Swapping residues in a nanobody against a bacterial methyltransferase

The target is a bacterial methylated-DNA--protein-cysteine methyltransferase: MIAKEELNFAVYSCQLGYLKIYYDEHLVVALTLEEHCSNQGRKTPLTDQVYQQIEEYLAGKRKTFTFAYELRGTDFAKQVWQELQKIPYGQVRSYKQIAQSLGKPNACRAVGNANTQNPLPLVFPCHRVINANGKIGGYAFGVEKKAYLLELEKLHTK

The starting binder is a nanobody, numbered sequentially like the target: QVQLVESGGGLVQAGDSLRLSCAASGRISRFSDSGWFRQALGKEREFVAVIYYFGGRTYYTDSVKGRFTISRDNAKNTVYLQMNSLKPEDTAVYYCARGFLAGGLRGWPKGNPDYWGQGTQVTVSS

A model of the two together, with the target as the first chain:
């Protein structure tokens, strides 16, 4: 949970919608995607950097991010998110496979819950986790945008 | 195999209008963005306009804002560029582009489009 009165933000337009970048001093704290923009917030050199890197990723020209961030969450959620970073660009894993990698093979539901709480989508690529049956599953930005990101990565895999 | 075919170019007088069309055939991702670029003689190809898959949002290079309108007809798999109030400096070969066309801080795609058309010549005489 992010206390809005404690965080600044900036809003940018991209092909997925309105990217909202929450930051605290010099660290990105959360990324969200909005359908509507009522408040542009305050853009900084940090948020411009984040926006530029996300635009490069959406263009298929960037596979990793280098902007400064602070990862907030429970110890278990952080472990899940760190496992997500091991999934190569253009590849997918199942929720069961992530749970197994953590040494907790019965924790598939908890892995799914941690994915829904991911504050930094794209940086921690929860879109690369799908159901074991091959079905795409849910996503913070919606199922259609998850399918978009998977197709983007598949097309630009090298 | 994807093919993009532009049409509607030609020779016109300053102040006239033209409508370019780009029909796509073959298997294109349903998430494909659509754009127009142009290349004047002796110059590098430059962005003109884009219409994104999500939300149908559009962006234009500054020199054409208010004069050009990009639109699409999904049933015909066709994208259009309506060009009004044409100027001699609009003279160029116009290229249709499809694919993942990310925009930068200035609202124009910096990505390398996945597919290009062959181009159609637009010539605006004074």
């Amino acid at each position: 949970m992010i206390a809005k009165e404690e965080l600044n933000f900036a809003v940018y337009s991209c092909q997925l919608g309105y990217l909202k970048i929450y930051y605290d001093e010099h660290l990105v704290v959360a990324l969200t995607l909005e359908e509507h923009c009522s408040n542009q917030g305050r853009k900084t050199p940090l948020t411009d950097q984040v926006y530029q890197q996300i635009e490069e990723y959406l263009a298929g020209k960037r596979k990793t991010f280098t902007f400064a961030y602070e990862l907030r969450g429970t110890d278990f959620a952080k472990q899940v998110w760190q496992e997500l970073q091991k999934i190569p660009y253009g590849q997918v894993r199942s929720y069961k496979q992530i749970a197994q990698s953590l040494g907790k093979p019965n924790a598939c539901r908890a892995v799914g819950n941690a994915n829904t709480q991911n504050p930094l989508p794209l940086v921690f690529p929860c879109h690369r986790v799908i159901n074991a049956n091959g079905k795409i599953g849910g996503y913070a930005f919606g199922v259609e945008k998850k399918a978009y990101l998977l197709e983007l990565e598949k097309l630009h895999t090298k | 195999q994807v093919q993009l075919v532009e049409s509607g170019g030609g020779l016109v007088q300053a102040g006239d209008s033209l409508r370019l069309s780009c029909a796509a055939s073959g298997r294109i991702s349903r998430f494909s963005d659509s754009g127009w670029f142009r290349q004047a003689l002796g110059k590098e190809r430059e962005f003109v306009a884009v219409i994104y898959y999500f939300g149908g949002r559009t962006y234009y290079t500054d020199s054409v804002k208010g004069r050009f309108t990009i639109s699409r007809d999904n049933a015909k798999n066709t994208v259009y560029l309506q060009m009004n109030s044409l100027k001699p400096e609009d003279t160029a070969v116009y290229y249709c582009a499809r694919g993942f066309l990310a925009g930068g801080l200035r609202g124009w795609p910096k990505g390398n489009p996945d597919y290009w058309g062959q181009g159609t010549q637009v010539t605006v005489s004074s």

All structures and binding outcomes here are computed predictions rather than measurements.

The first trial swaps Pro109 in the binder's CDR3 loop for leucine. The Pro109Leu variant is one to drop, predicted to bind worse than the starting design, which remains the template for further swaps. Neither residue holds a steady contact with the target, yet binder Phe100 loses its packing on target Leu152 and His156, and binder Ala102 leaves target Leu58. The swap may act indirectly, through the loop's shape.

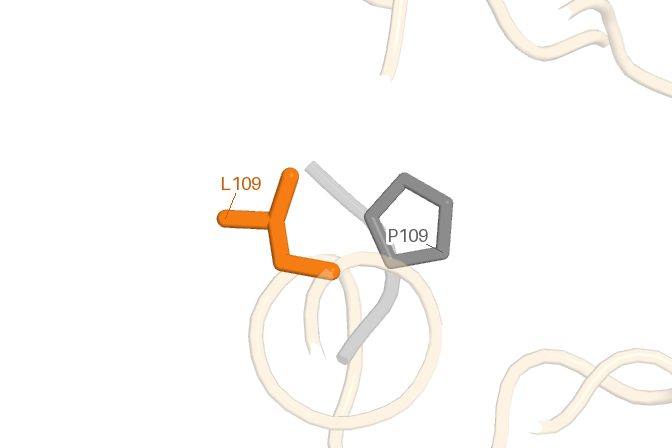
Pro109Leu, with the old binder laid onto the new pose, the old side chain gray and the new orange; target residues, blue elsewhere, are too distant to draw. Each close-up shows one of several predicted models, with close polar atoms joined by dashes; only those that persist from model to model count as bonds in the text.

With Ala102Asn, Leu105Phe and Asp114Asn together in CDR3, predicted affinity decreases. In the template, Ala102 rests on target Leu58 and Ala59, Leu105 on target Tyr12 and Tyr51, and Asp114 on target Leu155. The variant cannot be placed reliably, so no single swap can be blamed.

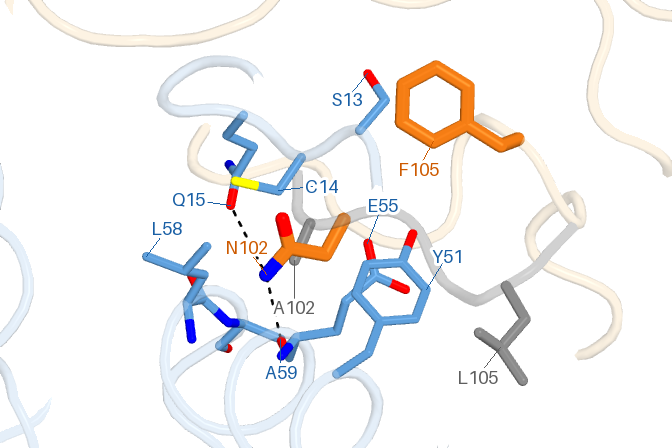
Ala102Asn and Leu105Phe, with target Tyr51, Glu55, Leu58 and Ala59.

For Phe31Leu and Asp33Arg in CDR1 plus Phe100Tyr in CDR3, computed binding is far weaker. The template's Phe31 and Phe100 both lie against target Tyr148 and Glu151 and their helical neighbors, while its Asp33 grazes Tyr148. No dependable pose emerges. Removing one ring, adding a hydroxyl to the other and reversing a nearby charge could each disturb this patch.

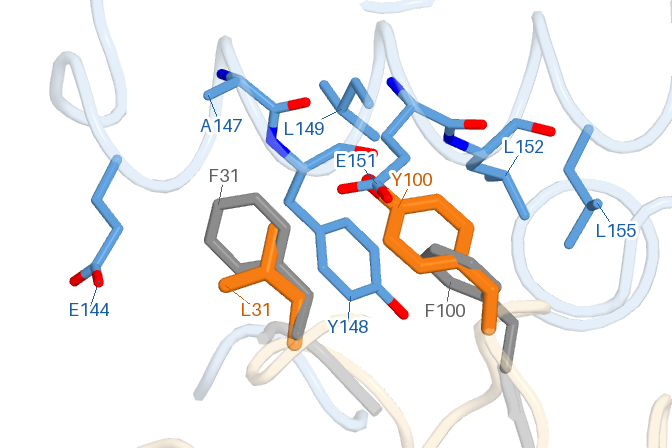
Phe100Tyr and Phe31Leu laid onto the template's pose, with target Glu144, Tyr148, Glu151 and Leu152.

The Tyr52Arg variant, in CDR2, is a discard, predicted to bind far worse. Binder Tyr52 leans on Gln15 in a target loop, and with arginine the binding arrangement becomes uncertain. A flexible, charged chain is probably a poor substitute for the flat ring.

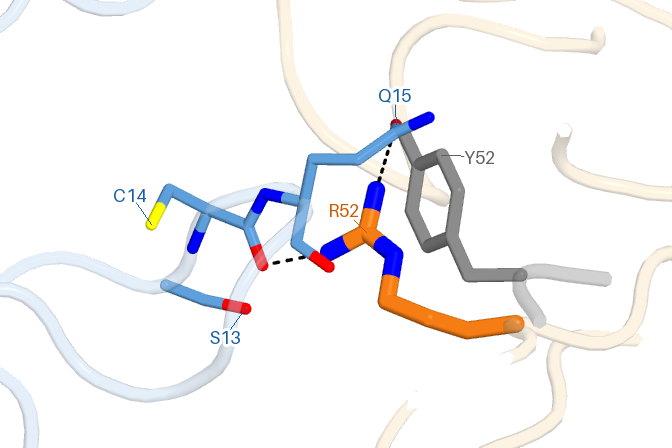
Tyr52Arg, with target Ser13, Cys14 and Gln15.

With Phe100Ile, affinity is expected to fall sharply. Binder Phe100 spans target Tyr148, Glu151, Leu152, Leu155 and His156, whereas the isoleucine variant finds no convincing placement. Hydrophobicity alone seems insufficient, since a shorter, branched side chain probably cannot cover this helical surface as a ring does.

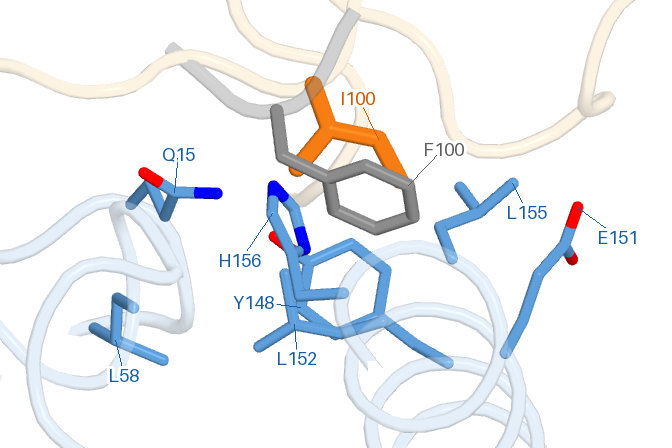
Phe100Ile, with target Tyr148, Glu151, Leu152, Leu155 and His156.

For Tyr53Ile in CDR2, the computation gives weaker binding. Binder Tyr53 both presses against target Glu144 and hydrogen-bonds to it. Isoleucine's side chain cannot make that bond, a plausible cause, although the variant's pose is too uncertain to confirm it.

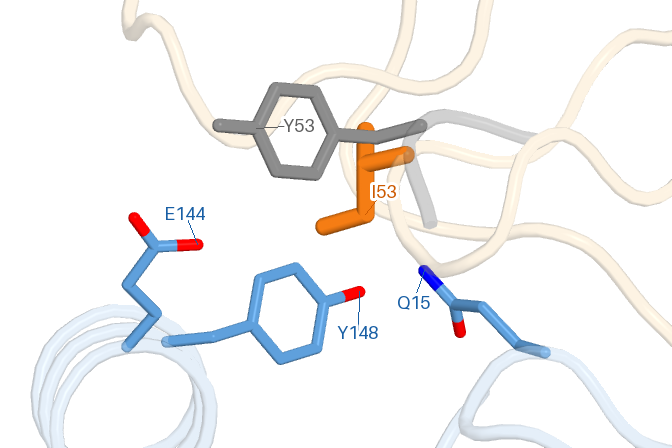
Tyr53Ile, with target Gln15, Glu144 and Tyr148.

The Leu105Arg variant brings little predicted gain or loss, so the template stays. Leucine touches target Tyr12 and Tyr51; arginine keeps Tyr51 and hydrogen-bonds to target Gln52, while binder Arg57 picks up target Gly17. Arginine's long aliphatic stem can stand in for part of a leucine, and the new contacts may offset the lost one.

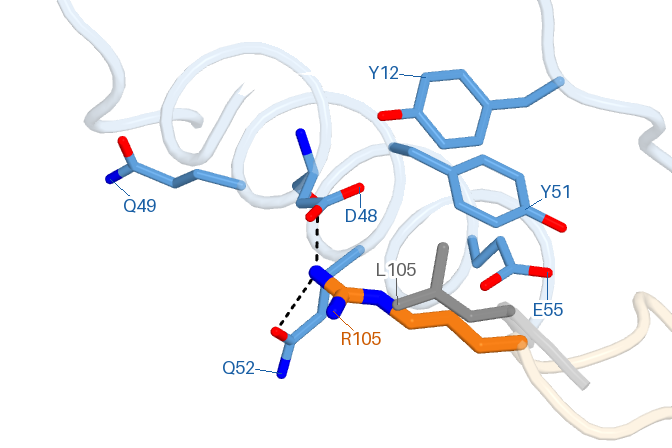
Leu105Arg, with target Tyr12, Tyr51 and Gln52.

With Arg57His in CDR2 and Gly111Asp and Asn112Tyr in CDR3, predicted affinity drops steeply. Binder Arg57 hydrogen-bonds to target Ser13 and the backbone of Cys14 and Gln15, while binder Gly111 and Asn112 only brush the area around target Lys61. Histidine's shorter reach is a natural suspect, but the swaps come together and yield no trustworthy pose.

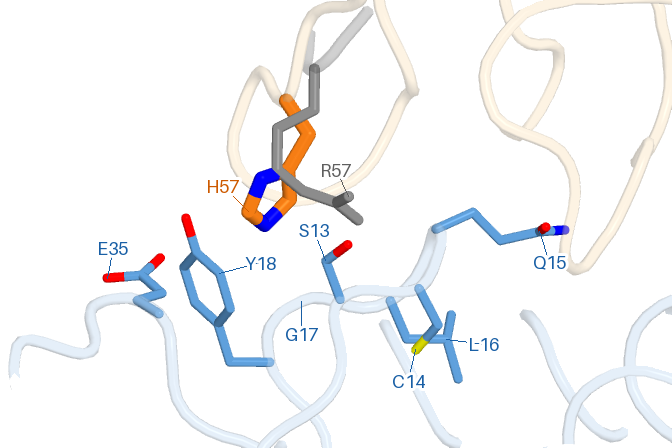
Arg57His, with target Ser13, Cys14, Gln15, Gly17 and Tyr18.

For Gly99Ala, Leu101Ser and Arg106Ser, all in CDR3, computed binding is tighter, and this variant becomes the template. Position 99 still makes no steady contact. Where Leu101 skimmed target Gln15, Ser101 sits against target Ala59, and Ser106 lightly meets target Tyr51 and Glu55, whereas Arg106 had no lasting partner.

The pose also shifts. The backbone of binder Phe100 now hydrogen-bonds to target Gln15 and Tyr148, and binder Arg57 reaches target Gly17. In exchange, Phe100 leaves target His156, and binder Ala102 leaves target Leu58 and Ala59. The smaller serines may let the loop settle where its backbone can bond, but credit belongs to the swaps as a group.

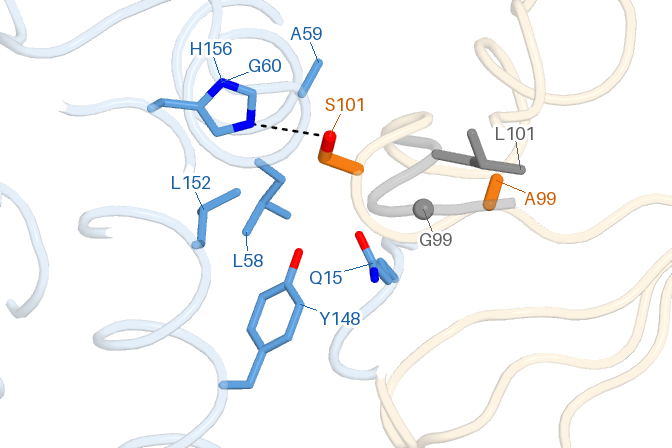
Leu101Ser and Gly99Ala, with target Gln15, Ala59, Tyr148 and His156.

The Ser32Ala variant, in CDR1, is predicted to bind about as well as the template and is not carried forward. Neither residue engages the target steadily, so the hydroxyl appears dispensable.

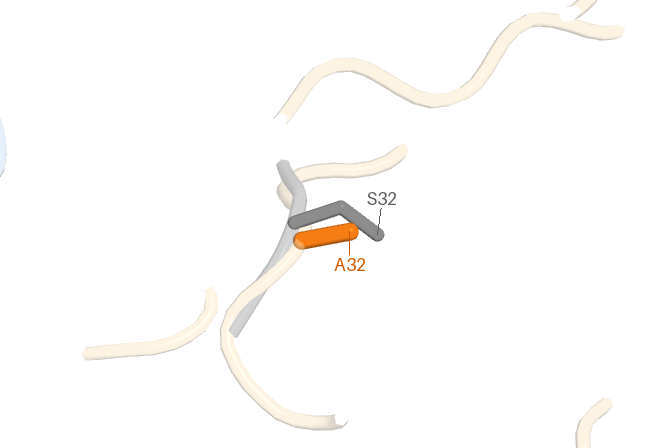
Ser32Ala, with no target residue near enough to draw.

With Arg57Leu, affinity is expected to decrease. Leucine preserves the packing against target Gly17 and Tyr18 but loses the hydrogen bonds to target Ser13 and the backbone of Cys14 and Gln15. This lone swap suggests that arginine's polar tip matters beyond the space its side chain fills.

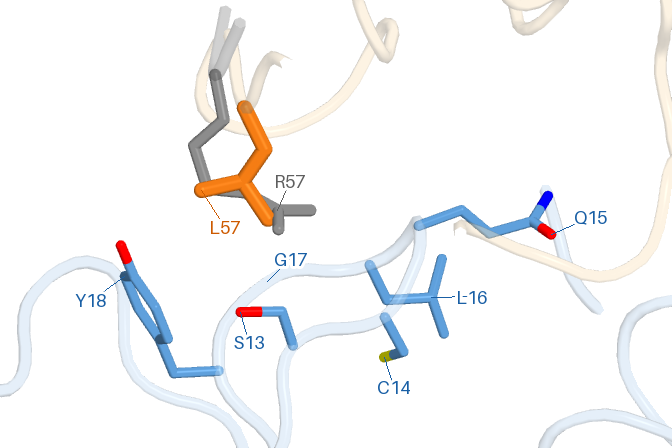
Arg57Leu, with target residues Ser13 through Tyr18.

For Pro109Leu, tried now on the current template, computed binding is tighter, and the swap is carried forward. Residue 109 still has no steady target contact, but the backbone of binder Gly103 gains a hydrogen bond to target Gln15. The same swap was unfavorable in the starting design. Proline restricts the backbone, and releasing it perhaps helps only once the rest of CDR3 has been altered.

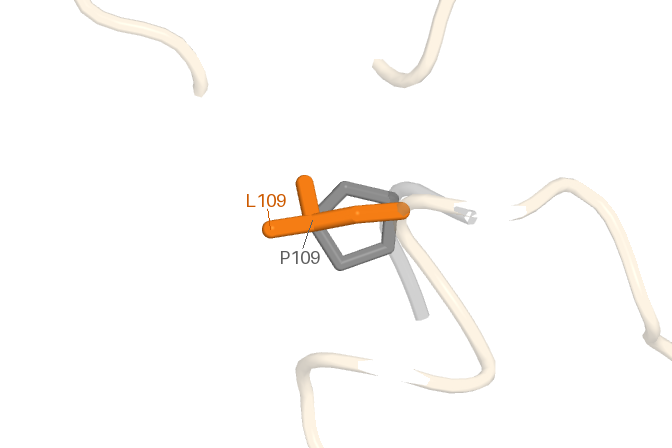
Pro109Leu, with no target residue within drawing range.

The Asp33Gly variant is one to drop, predicted to bind far worse. In this template, binder Asp33 hydrogen-bonds to target Gln15. Glycine loses that bond, and binder Ser32 takes over the contact. Nearby, binder Arg30 moves its salt bridge from target Glu144 to Glu151, binder Ser29 loses its bond to Glu151, and binder Phe31 comes off Glu144. Aspartate thus appears to help keep CDR1 in register, which flexible glycine may not do.

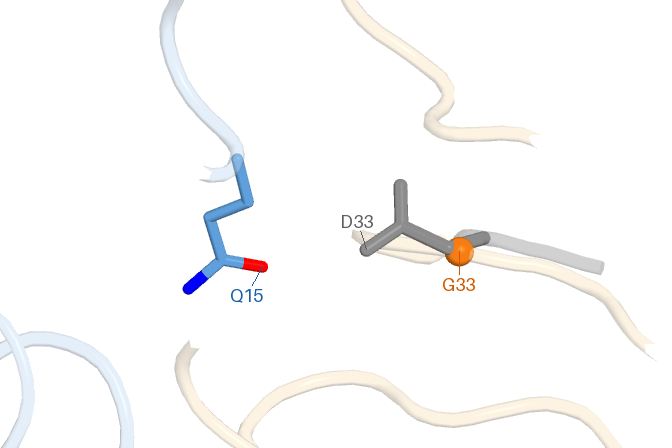
Asp33Gly, with target Gln15.

With Arg30His, Phe31Val and Ser106Tyr, predicted affinity falls a long way. The salt bridge from Arg30 to target Glu144, the packing of Phe31 on target Glu144, Ala147 and Tyr148, and the hydrogen bond from Ser106 to target Glu55 all give way to glancing contacts. Binder Ser29 also lets go of target Glu151. Histidine is mostly uncharged, valine smaller than phenylalanine and tyrosine much bulkier than serine, so any of them could contribute.

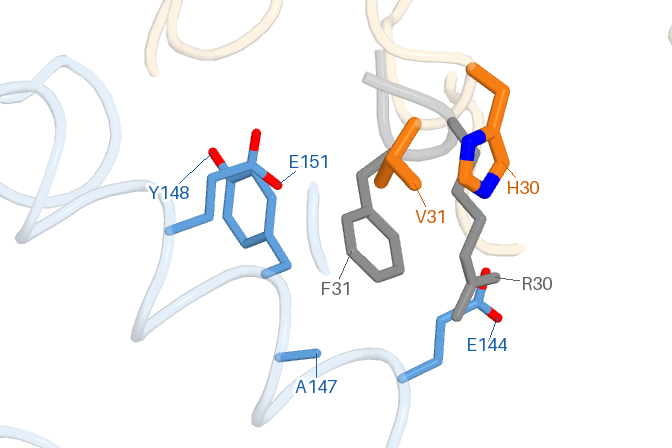
Phe31Val and Arg30His, with target Glu144, Ala147, Tyr148 and Glu151.

For Ser32Ala, Asp33Asn and Asn112Asp, the computation gives weaker binding. Asn33 keeps the hydrogen bond to target Gln15, Ala32 has no steady partner, and Asp112 just reaches target Lys61. In CDR3, the Gly104 backbone gains a bond to target Glu55, but Ser101 loses its bond to target His156 and the Gly103 backbone its bond to target Gln15. Those losses may explain the result, though which swap causes them is unclear.

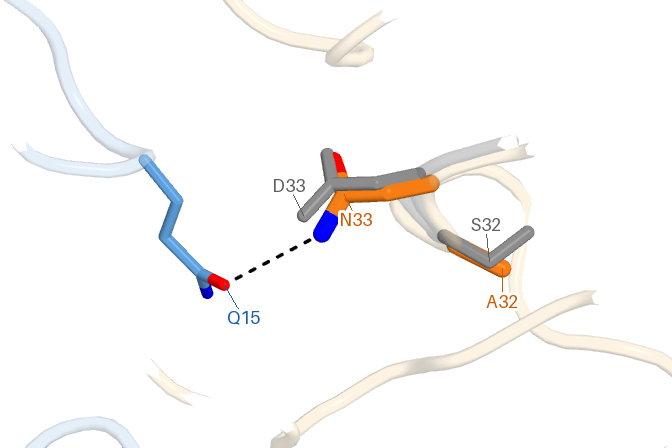
Asp33Asn and Ser32Ala, with target Gln15.

The variant with Phe31Lys, Phe54Glu and Gly103His is a discard, predicted to bind far worse. In the template, Phe54 of CDR2 nestles among target Leu16, Glu144, Lys145 and Tyr148, sharing part of that surface with binder Phe31, while Gly103 bonds through its backbone to target Gln15. The variant has no reliable pose. Burying charges in place of rings is probably costly, especially a glutamate beside target Glu144, and histidine may not fit where glycine does.

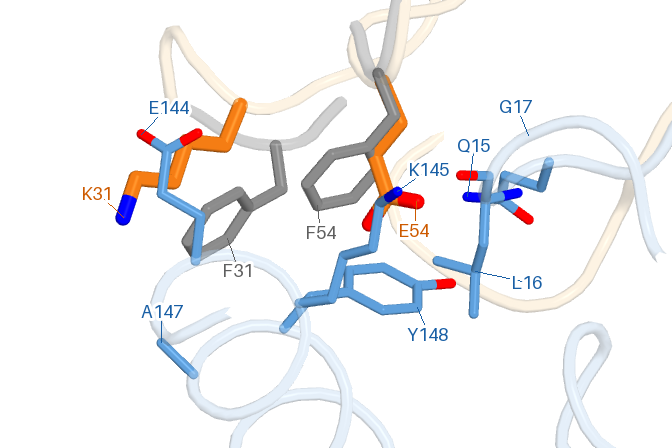
Phe54Glu and Phe31Lys laid onto the template's pose, with target Leu16, Glu144, Lys145 and Tyr148.

The best design carries Gly99Ala, Leu101Ser, Arg106Ser and Pro109Leu, and is predicted to bind far better than the start: QVQLVESGGGLVQAGDSLRLSCAASGRISRFSDSGWFRQALGKEREFVAVIYYFGGRTYYTDSVKGRFTISRDNAKNTVYLQMNSLKPEDTAVYYCARAFSAGGLSGWLKGNPDYWGQGTQVTVSS

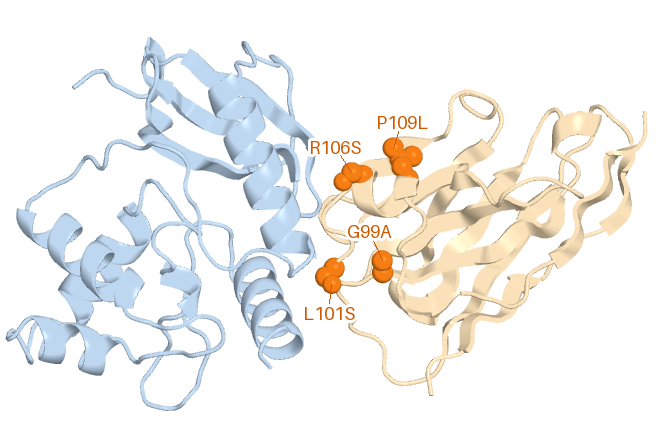
The whole final complex, with the target pale blue, the binder pale orange and the side chains that differ from the start as orange spheres.

Against this target, the predictions favor aromatic rings on the helical surface around target Tyr148, supplied by binder Phe31, Phe54 and Phe100. Only Phe100 is tested alone, so the case for the others is less direct. Polar partners border these rings: binder Arg30 and Tyr53 for target Glu144, and binder Ser29 for target Glu151.

Along target Ser13 to Gln15, the predictions favor hydrogen bonding, with a long donor at binder position 57 and aspartate at 33, supported by the ring of binder Tyr52. Binder Tyr59 also bonds to target Ser13 but is untested. In CDR3, the favored combination has alanine at 99, small polar serines at 101 and 106, and leucine at 109, with the loop's backbone bonding to target Gln15 and Tyr148. Binder positions 32 and 105 show some tolerance.

The predictions argue against replacing interface rings with aliphatic or charged side chains, shortening Arg57, or putting glycine at binder position 33. They also caution against assuming that a residue without target contacts is neutral, since its effect can reverse when the surrounding loop changes.